# Designing a minibinder against a GNAT family acetyltransferase

Target, an acetyltransferase (GNAT) family protein: MSRPNARIAVCRLRWDDPDAVALRAGLTAELRQRYADRAGDPIHLPPDEAIAAPGVAWTGVAYTAGTPVGHCALRWHGVDLELKRMYVVPDHRGRGVGARLLDAAREAAGRFGAPRIVLQTGDRQPDAVRLYERAGYRPVPVFPPYQALPYSRCLALVVRPPLALSRKATVPA

Starting binder: SDNGGMDELTSEELASAEANFKELTKERAAAGASKAEMKYAKRMLRIARKALKKNEKKEKKEKKKEQ

Modelled complex:
């Protein structure tokens, strides 16, 4: 298997940055192709506007040698953040890009003080599930609106804020 | 950092957080949420507003220096 041979940098970008938009278009094209080959097996592919409607807190794009190769974003989900639009271009899969994106998302959620990152994934993305589980994500009950989609899986990562000083205080706090 | 690290956020990120926690506080109040259920959202709203005000002050000072 190939060694990682280039530094991966994850940069915070605007949601509408051209590099972010292009990566999300690549994700959409891939998912449409994956499910279009199975006529009668529809996929819910909301447009970017619907994804952004609750408010996108953070967008991360991974670069290697100046080339944008991966994307993820965090949008608000109550007090938590929801990971959306996780994508690594095919030619850069298996090289740690996904792990670096998840590390950056965790650090960003910590800066926001969010207690958790939550996500939903379908049953046809086993490599993504393995990546999330290695990053410490654990199964949680399916949360709205995904209860309406069959075979949805929901995962969460507990994000601990750096400040835990008052944990030594008495319980009736 | 002491308050979840919001001092490291940009003004744009802080505005996003403020908008979210403002709406969340309104939603929970309308739903009759308990004081405990409201506490986190209200705390995070206060933190975001304070940090945003601090960033706006810094930006004003930097613009004055550029003049």
């Amino acid at each position: 298997m190939s060694r990682p041979n280039a530094r991966i940098a994850v940069c915070r970008l605007r949601w509408d940055d051209p590099d972010a938009v292009a990566l999300r278009a690549g994700l959409t094209a891939e998912l449409r192709q994956r499910y279009a080959d199975r006529a009668g097996d529809p996929i819910h592919l909301p447009p970017d506007e619907a994804i952004a409607a609750p408010g996108v807190a953070w967008t991360g794009v991974a670069y290697t040698a100046g080339t944008p190769v991966g994307h993820c974003a965090l949008r608000w989900h109550g007090v938590d953040l929801e990971l959306k639009r996780m994508y690594v271009v095919p030619d850069h899969r298996g090289r740690g890009v996904g792990a670096r994106l998840l590390d950056a998302a965790r650090e960003a959620a910590g800066r926001f003080g969010a207690p958790r990152i939550v996500l939903q994934t379908g049953d046809r993305q086993p490599d993504a599930v393995r990546l999330y589980e290695r990053a410490g994500y654990r199964p949680v009950p399916v949360f709205p609106p995904y209860q309406a989609l069959p075979y949805s899986r929901c995962l969460a990562l507990v994000v601990r804020p750096p400040l835990a000083l008052s944990r030594k205080a008495t319980v009736p706090a | 950092s002491d308050n979840g690290g919001m001092d490291e956020l940009t003004s744009e990120e802080l505005a996003s957080a403020e908008a979210n926690f403002k709406e969340l506080t309104k939603e929970r109040a309308a739903a009759g949420a308990s004081k405990a259920e409201m506490k986190y959202a209200k705390r995070m709203l206060r933190i975001a507003r304070k940090a945003l005000k601090k960033n706006e002050k810094k930006e004003k000072k930097e613009k004055k220096k550029e003049q």

Every structure and every effect on binding described here is a computational prediction, not a measurement.

## 1. p.Glu13Leu/p.Arg28Ile

Problem: Is the binder mutant p.Glu13Leu/p.Arg28Ile neutral as far as predicted binding goes?

Solution: No, it is predicted to be highly detrimental. Glu13, in the binder's first helix, lies against target Arg12 and Phe112 and forms a salt bridge with that arginine, while binder Arg28 only grazes target Val79. The mutant cannot be placed reliably on the target. Leucine's inability to pair with a charge is a likely cause, though neither change is tested alone. The starting design remains the baseline.

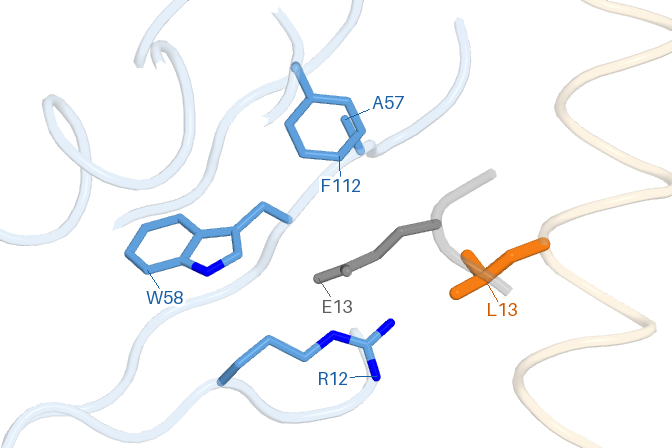
Close-up of p.Glu13Leu laid onto the baseline pose, with the old side chain gray, the new one orange, and target Arg12, Ala57, Trp58 and Phe112 blue. Dashes in these pictures mark polar contacts in a single prediction; the discussion ignores those that don't recur across predictions.

## 2. p.Met6Leu/p.Ser16Thr

Problem: How does predicted affinity respond to p.Met6Leu/p.Ser16Thr?

Solution: Predicted affinity falls sharply, and the baseline stays. Met6, in the binder's N-terminal loop, shares a backbone hydrogen bond with target Arg111, and Ser16 in the first helix hydrogen-bonds to target Trp76. No dependable complex emerges for the mutant. Both new residues could in principle make those bonds, so their branched shapes may be the difficulty.

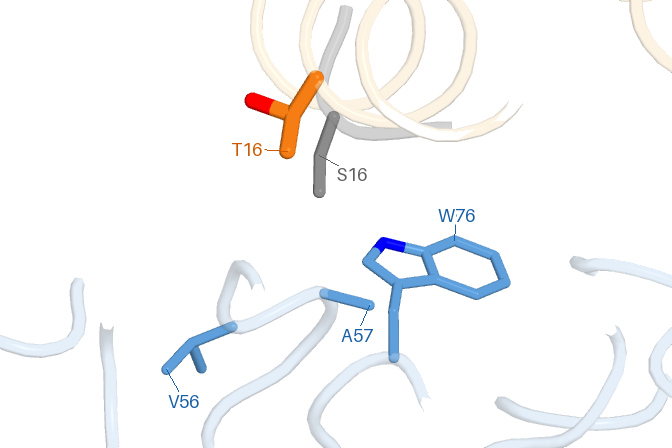
The p.Ser16Thr change on the baseline pose, with target Val56, Ala57 and Trp76.

## 3. p.Glu8Met

Problem: Can p.Glu8Met be regarded as beneficial for modelled engagement of the target?

Solution: No, it is computed to be detrimental, though less so than the preceding mutants, and is dropped. Binder Glu8 rests against target Arg111, and with methionine in this loop position the pose becomes uncertain. An acid may suit the neighbouring positive charge even without a salt bridge.

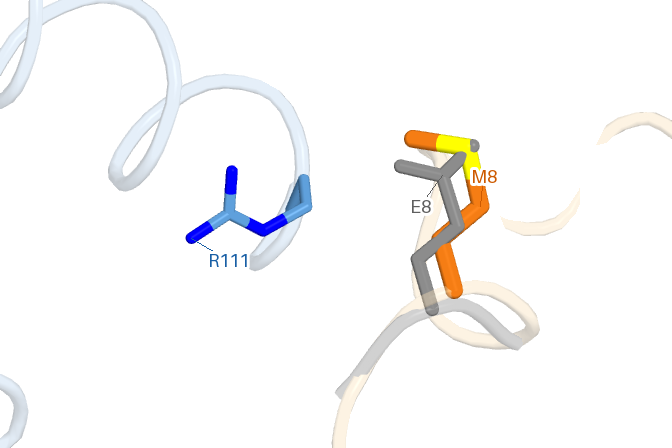
The p.Glu8Met change beside target Arg111.

## 4. p.Glu8Leu/p.Glu12His

Problem: Can I order p.Glu8Leu/p.Glu12His and expect to keep binding?

Solution: No, predicted binding drops steeply, so the baseline stands. Binder Glu8 contacts target Arg111, and Glu12 in the first helix forms salt bridges with target Arg12 and Arg14. The mutant has no trustworthy placement. Removing two acids plausibly spoils the match to this arginine-rich surface.

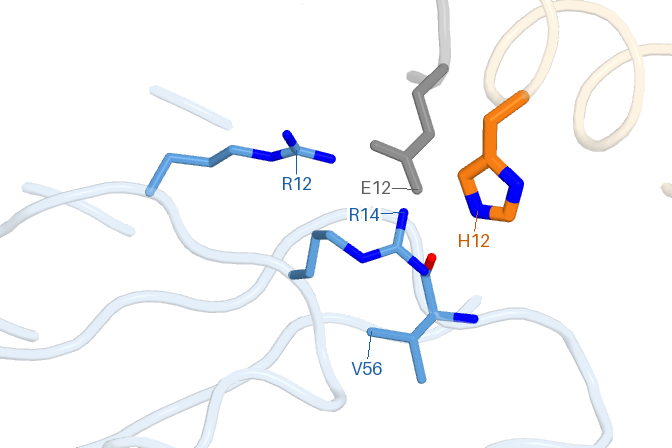
The p.Glu12His change on the baseline pose, with target Arg12, Arg14 and Val56.

## 5. p.Thr10Glu/p.Glu12Pro

Problem: Is p.Thr10Glu/p.Glu12Pro neutral for predicted binding?

Solution: No, it is predicted to be very harmful and is discarded. In the baseline, binder Thr10 just brushes target Arg12, while binder Glu12 pairs with target Arg12 and Arg14. The mutant's contacts are unresolved. Proline removes a charge and constrains the backbone near the start of the helix, and a new acid in the loop apparently offers no rescue.

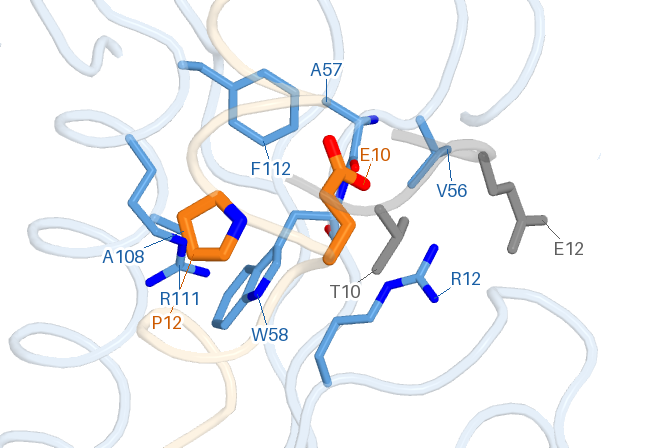
The p.Thr10Glu/p.Glu12Pro changes on the baseline pose, with target residues including Arg12, Arg111 and Phe112.

## 6. p.Met6Tyr

Problem: What happens to predicted affinity with p.Met6Tyr?

Solution: Predicted affinity falls a long way, so the baseline keeps methionine. Binder Met6 bonds to target Arg111 through its backbone, which tyrosine could also do, yet the mutant finds no convincing pose. That contact does not explain the result; perhaps the bulky ring fits less easily than a flexible chain.

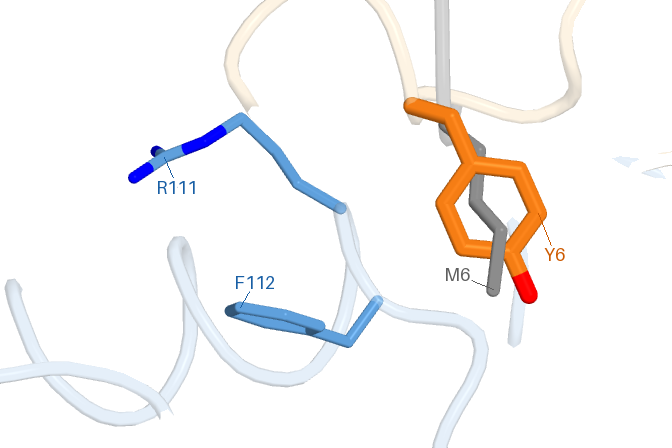
The p.Met6Tyr change on the baseline pose, with target Arg111 and Phe112.

## 7. p.Leu24Met

Problem: Is p.Leu24Met expected to benefit engagement of the target?

Solution: No, it is expected to be strongly detrimental and is not kept. Leu24, in the binder's first helix, sits against Gly78 in a target loop, whereas methionine leaves the docking uncertain. Glycine exposes its backbone, and leucine's compact, branched shape may cover that surface better than a longer, more mobile side chain.

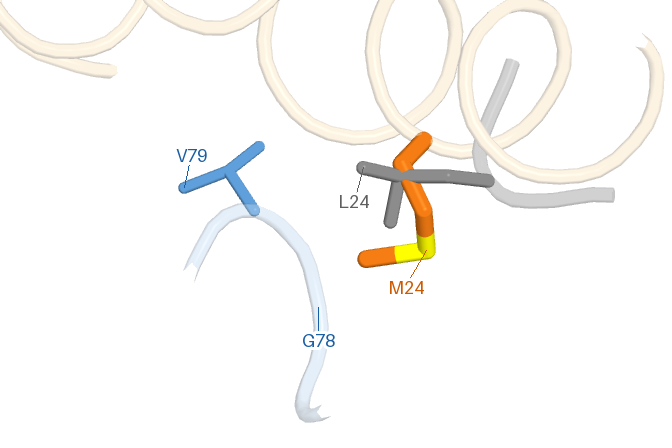
The p.Leu24Met change beside target Gly78 and Val79.

## 8. p.Ser16Asn

Problem: Going by the predictions, can I order p.Ser16Asn and keep binding?

Solution: No, binding is predicted to drop greatly, and the baseline is unchanged. Binder Ser16 hydrogen-bonds to target Trp76, but the asparagine mutant yields no reliable complex. Since asparagine can also form hydrogen bonds, its extra size is a likelier problem than its polarity.

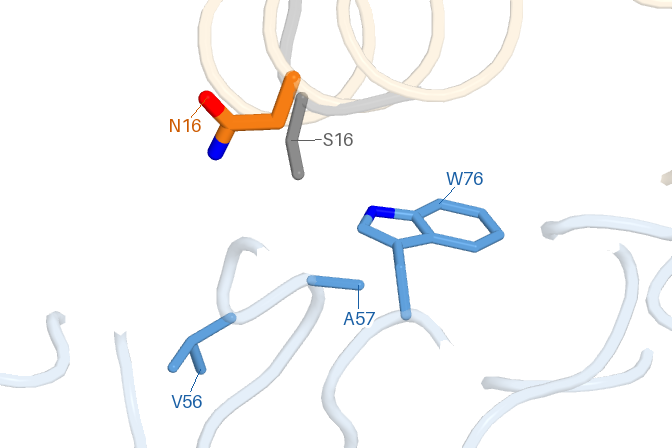
The p.Ser16Asn change on the baseline pose, with target Val56, Ala57 and Trp76.

## 9. p.Asn20His

Problem: Is p.Asn20His a neutral change as far as predicted binding goes?

Solution: No, it is predicted to be beneficial, and this mutant becomes the baseline. Like asparagine, His20 in the binder's first helix lies against target Trp76 and hydrogen-bonds to the backbone of target Gly78. Elsewhere, binder Ala17 loses contact with target Phe112. The contacts alone do not account for the gain, but histidine's ring may offer tryptophan a better packing surface while preserving the bond.

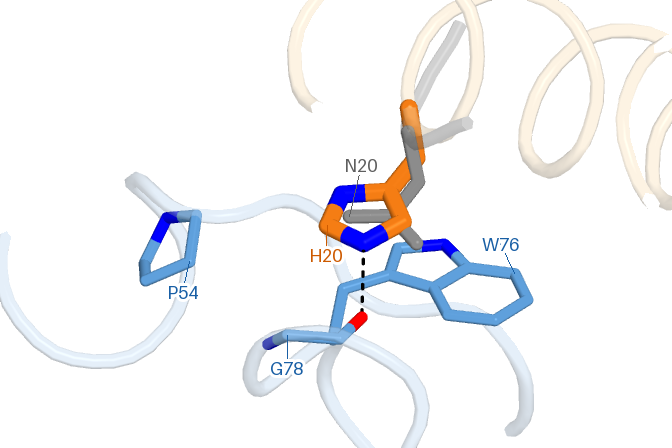
The p.Asn20His change beside target Pro54, Trp76 and Gly78.

## 10. p.Ala41Leu/p.Arg43Lys

Problem: How does p.Ala41Leu/p.Arg43Lys affect predicted affinity?

Solution: Predicted affinity rises, and both changes, which lie in the binder's second helix, join His20 in the baseline. Binder Ala41 has no lasting target contact, whereas leucine lightly touches target Val79. Binder Arg43 rests on target Leu163, whereas lysine has no steady partner.

Binder Ala17 regains target Phe112, and binder Glu37 meets target Pro172. Meanwhile, binder Met6 loses its backbone bond to target Arg111, and binder Tyr40 loses its bond to target Gly113 and its packing with target Pro115. Leucine may help the helices settle differently, but neither change can be credited alone.

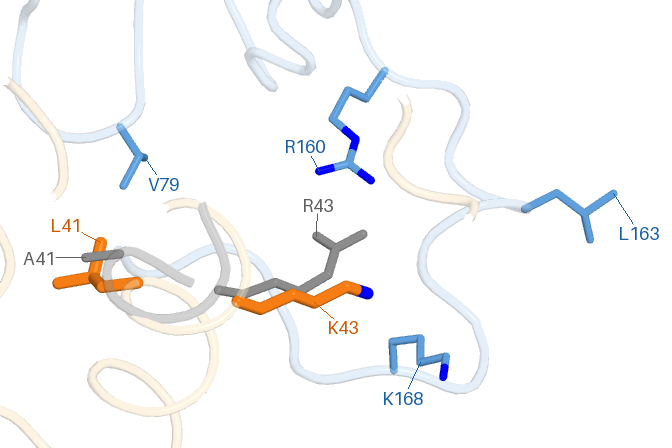
The p.Ala41Leu/p.Arg43Lys changes with target Val79, Arg160, Leu163 and Lys168.

## 11. p.Glu13Arg/p.Ser16Ala

Problem: Can p.Glu13Arg/p.Ser16Ala be regarded as beneficial for modelled engagement?

Solution: No, it is computed to be severely detrimental and is set aside. The changes remove the groups that link binder Glu13 to target Arg12 and binder Ser16 to target Trp76, and no clear pose remains. Repulsion between the new arginine and target Arg12 is a reasonable suspect, although alanine's share is unknown.

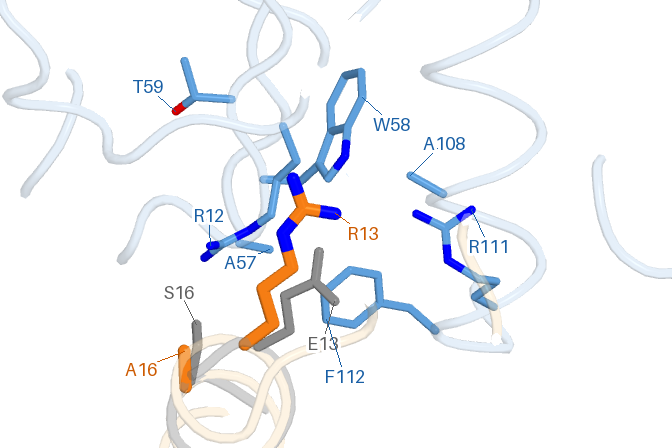
The p.Glu13Arg/p.Ser16Ala changes on the baseline pose, with target residues including Arg12, Trp58 and Phe112.

## 12. p.Leu9Glu/p.Glu37Ala

Problem: Can I order p.Leu9Glu/p.Glu37Ala and expect binding to hold?

Solution: No, predicted binding drops heavily, so the baseline stays. Leu9 in the binder's loop nestles against target Arg111 and Phe112, and binder Glu37 touches target Pro172. The mutant cannot be positioned with confidence. Despite the nearby arginines, an acid probably suits the phenylalanine surface poorly, and shortening binder residue 37 may add to the cost.

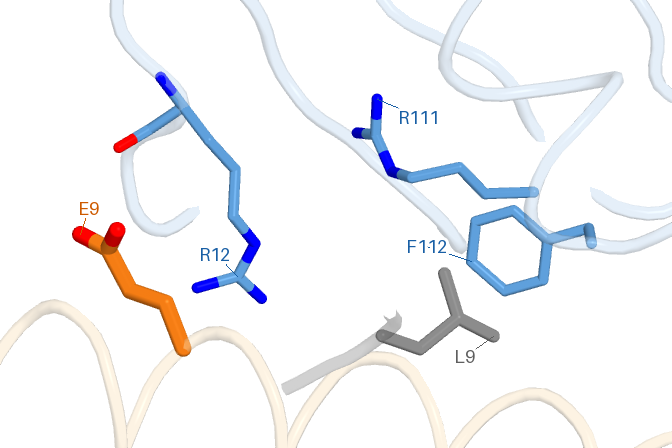
The p.Leu9Glu change on the baseline pose, with target Arg12, Arg111 and Phe112.

## 13. p.Glu12Asp/p.Leu24Lys

Problem: Is p.Glu12Asp/p.Leu24Lys neutral for predicted binding?

Solution: No, it is predicted to be much worse and is not carried forward. Binder Glu12 bridges to target Arg12 and Arg14, but aspartate, equally charged and one carbon shorter, makes no steady contact. Binder Lys24 only skims target Gly78, where leucine packs. Shorter reach, poorer packing or both could explain the loss.

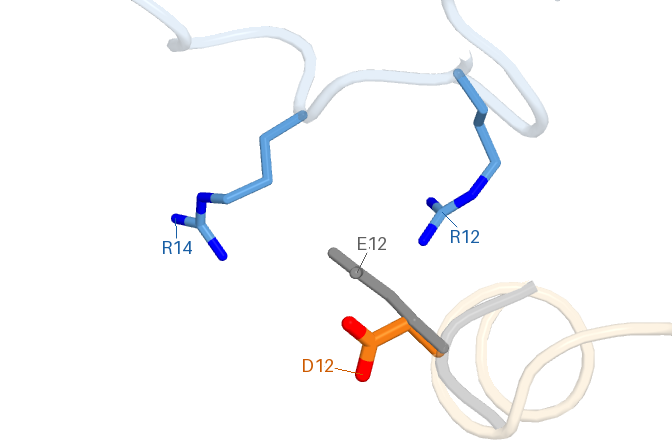
The p.Glu12Asp change beside target Arg12 and Arg14.

## 14. p.Gly4Phe/p.Ser16Gly

Problem: What happens to predicted affinity with p.Gly4Phe/p.Ser16Gly?

Solution: Predicted affinity rises, and both changes enter the baseline. Binder Gly4 has no stable contact, whereas phenylalanine lies against target Gly113, and binder Gly5 and Met6 gain backbone hydrogen bonds with target Arg111. Binder Gly16 gives up serine's bond to target Trp76 and hardly meets that residue. Binder Glu12 also loses its salt bridge to target Arg12, and binder Glu37 leaves target Pro172.

The ring may anchor the loop on exposed target backbone, though the two changes are not separated. Serine's hydrogen bond appears dispensable in this setting.

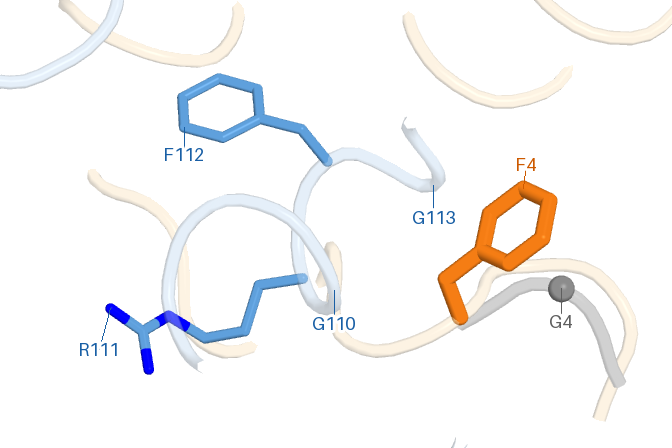
The p.Gly4Phe change beside target Gly110, Arg111, Phe112 and Gly113.

## 15. p.Met6Gln/p.Leu9Phe

Problem: Is p.Met6Gln/p.Leu9Phe expected to benefit engagement of the target?

Solution: No, it is expected to be highly detrimental, and the baseline stands. Binder Met6 bonds to target Arg111 and leans on target Phe112, while glutamine keeps neither contact. Binder Phe9 retains leucine's contacts with those two residues, but the pose shifts. Binder Phe4, Glu8 and Glu13 lose their packing against target Gly113, Arg111 and Phe112, respectively. Added polarity at position 6 or added bulk at position 9 may unseat the loop.

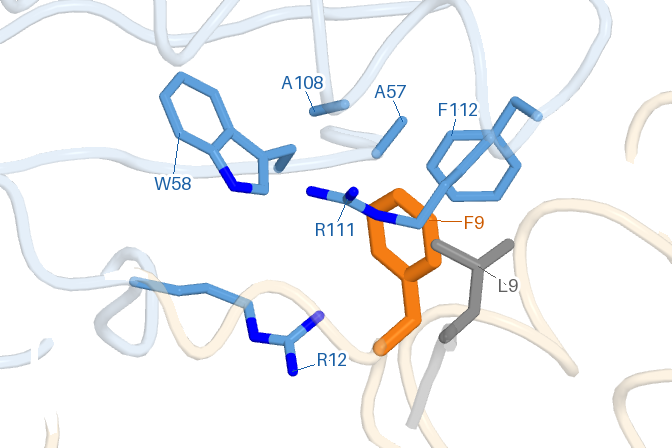
The p.Leu9Phe change with target residues including Arg12, Arg111 and Phe112.

## 16. p.Leu9Ile/p.Glu13Gln

Problem: Going by the predictions, can I order p.Leu9Ile/p.Glu13Gln and keep binding?

Solution: No, binding is predicted to drop sharply, and neither change is kept. Binder Leu9 contacts target Arg111 and Phe112, and binder Glu13 pairs with target Arg12, but the mutant has no credible docking. Isoleucine moves a branch point and glutamine removes a charge, so similar size seems insufficient at one or both positions.

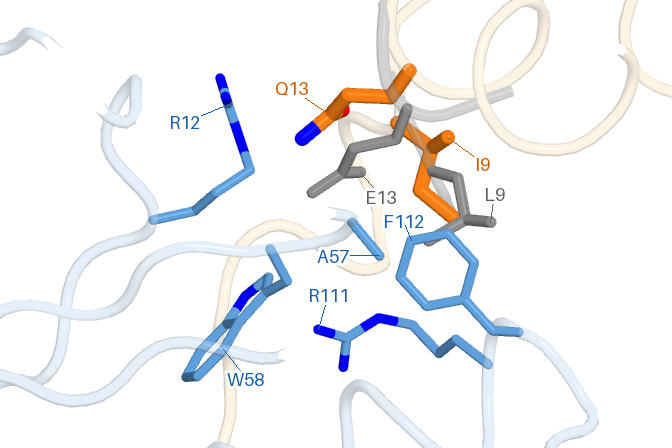
The p.Leu9Ile/p.Glu13Gln changes on the baseline pose, with target residues including Arg12, Arg111 and Phe112.

## 17. p.Leu41Lys

Problem: Is p.Leu41Lys a neutral change as far as predicted binding goes?

Solution: No, it is predicted to be very damaging, so the baseline keeps leucine. Binder Leu41 only grazes target Val79, yet lysine leaves the whole pose in doubt. So light a contact hardly explains the result. Because alanine and leucine both support a pose, a charge here may disturb nonpolar packing near the target or within the binder.

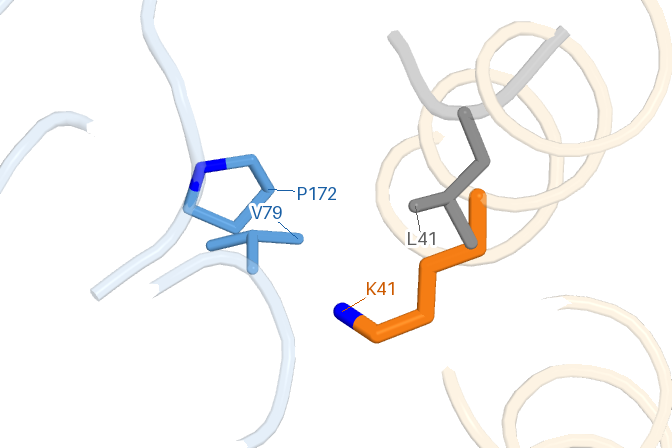
The p.Leu41Lys change with target Val79 and Pro172.

## 18. p.His20Val/p.Phe21Ile

Problem: How does predicted affinity respond to p.His20Val/p.Phe21Ile?

Solution: Predicted affinity falls steeply, and the baseline stays. Binder His20 and Phe21 both press against target Trp76, and the histidine also bonds to target Gly78. The mutant's placement is unreliable. Losing two rings and a side-chain hydrogen bond is a plausible cause, and adjacent beta-branched residues may also weaken the helix.

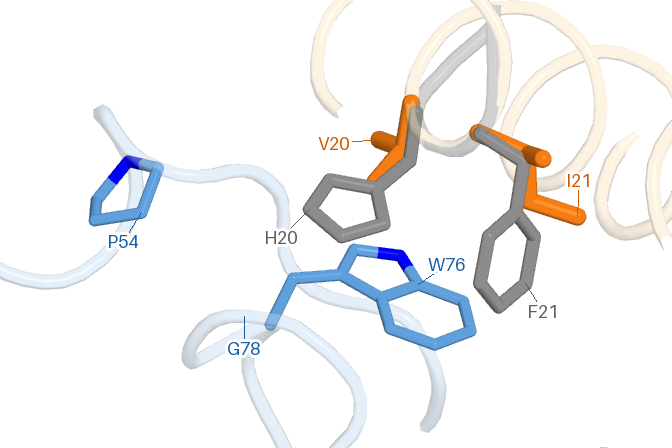
The p.His20Val/p.Phe21Ile changes on the baseline pose, with target Pro54, Trp76 and Gly78.

## The best design

Mutant 14 is the best overall. It carries p.Gly4Phe/p.Ser16Gly/p.Asn20His/p.Ala41Leu/p.Arg43Lys, has a confidently modelled interface, and is predicted to bind far better than the starting design.

Final binder: SDNFGMDELTSEELAGAEAHFKELTKERAAAGASKAEMKYLKKMLRIARKALKKNEKKEKKEKKKEQ

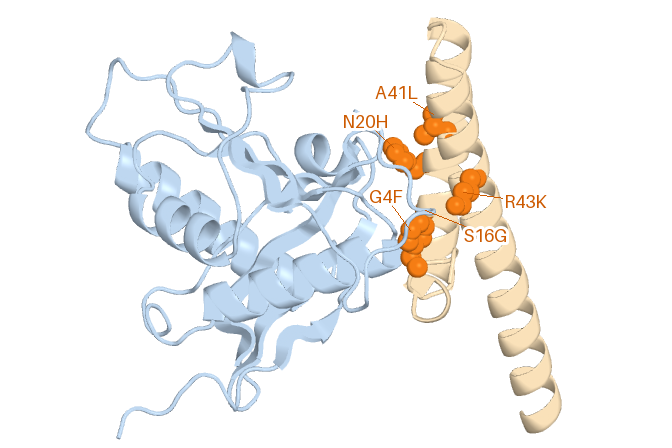
The whole final complex, with the target pale blue, the binder pale orange, and side chains that differ from the start as orange spheres.

## What this target wants from a binder

The predictions favor a binder loop laid along target Arg111, Phe112 and Gly113. In the best design, it offers an aromatic ring at position 4, backbone hydrogen bonds at 5 and 6, flexible methionine at 6, glutamate at 8 and nonpolar leucine at 9.

At target Arg12, they favor an acid at binder position 13, supported by packing from binder Thr10. Every mutant replacing binder Glu12 or Glu13 fares much worse, though always alongside a second change, and Glu12 is not among the final interface contacts.

Around target Trp76, Gly78 and Val79, they favor small binder residues at 16 and 17, a hydrogen-bonding histidine at 20, phenylalanine at 21, leucine at 24, tyrosine at 40 and a nonpolar residue at 41. Of the changes kept, only His20 shows a predicted benefit in isolation.

Single changes argue against tyrosine at binder position 6, methionine at 8 or 24, asparagine at 16 and lysine at 41. Paired changes also caution against removing the acids that face the target's arginines, putting polar side chains at 6 or 9, or stripping away the rings that meet target Trp76.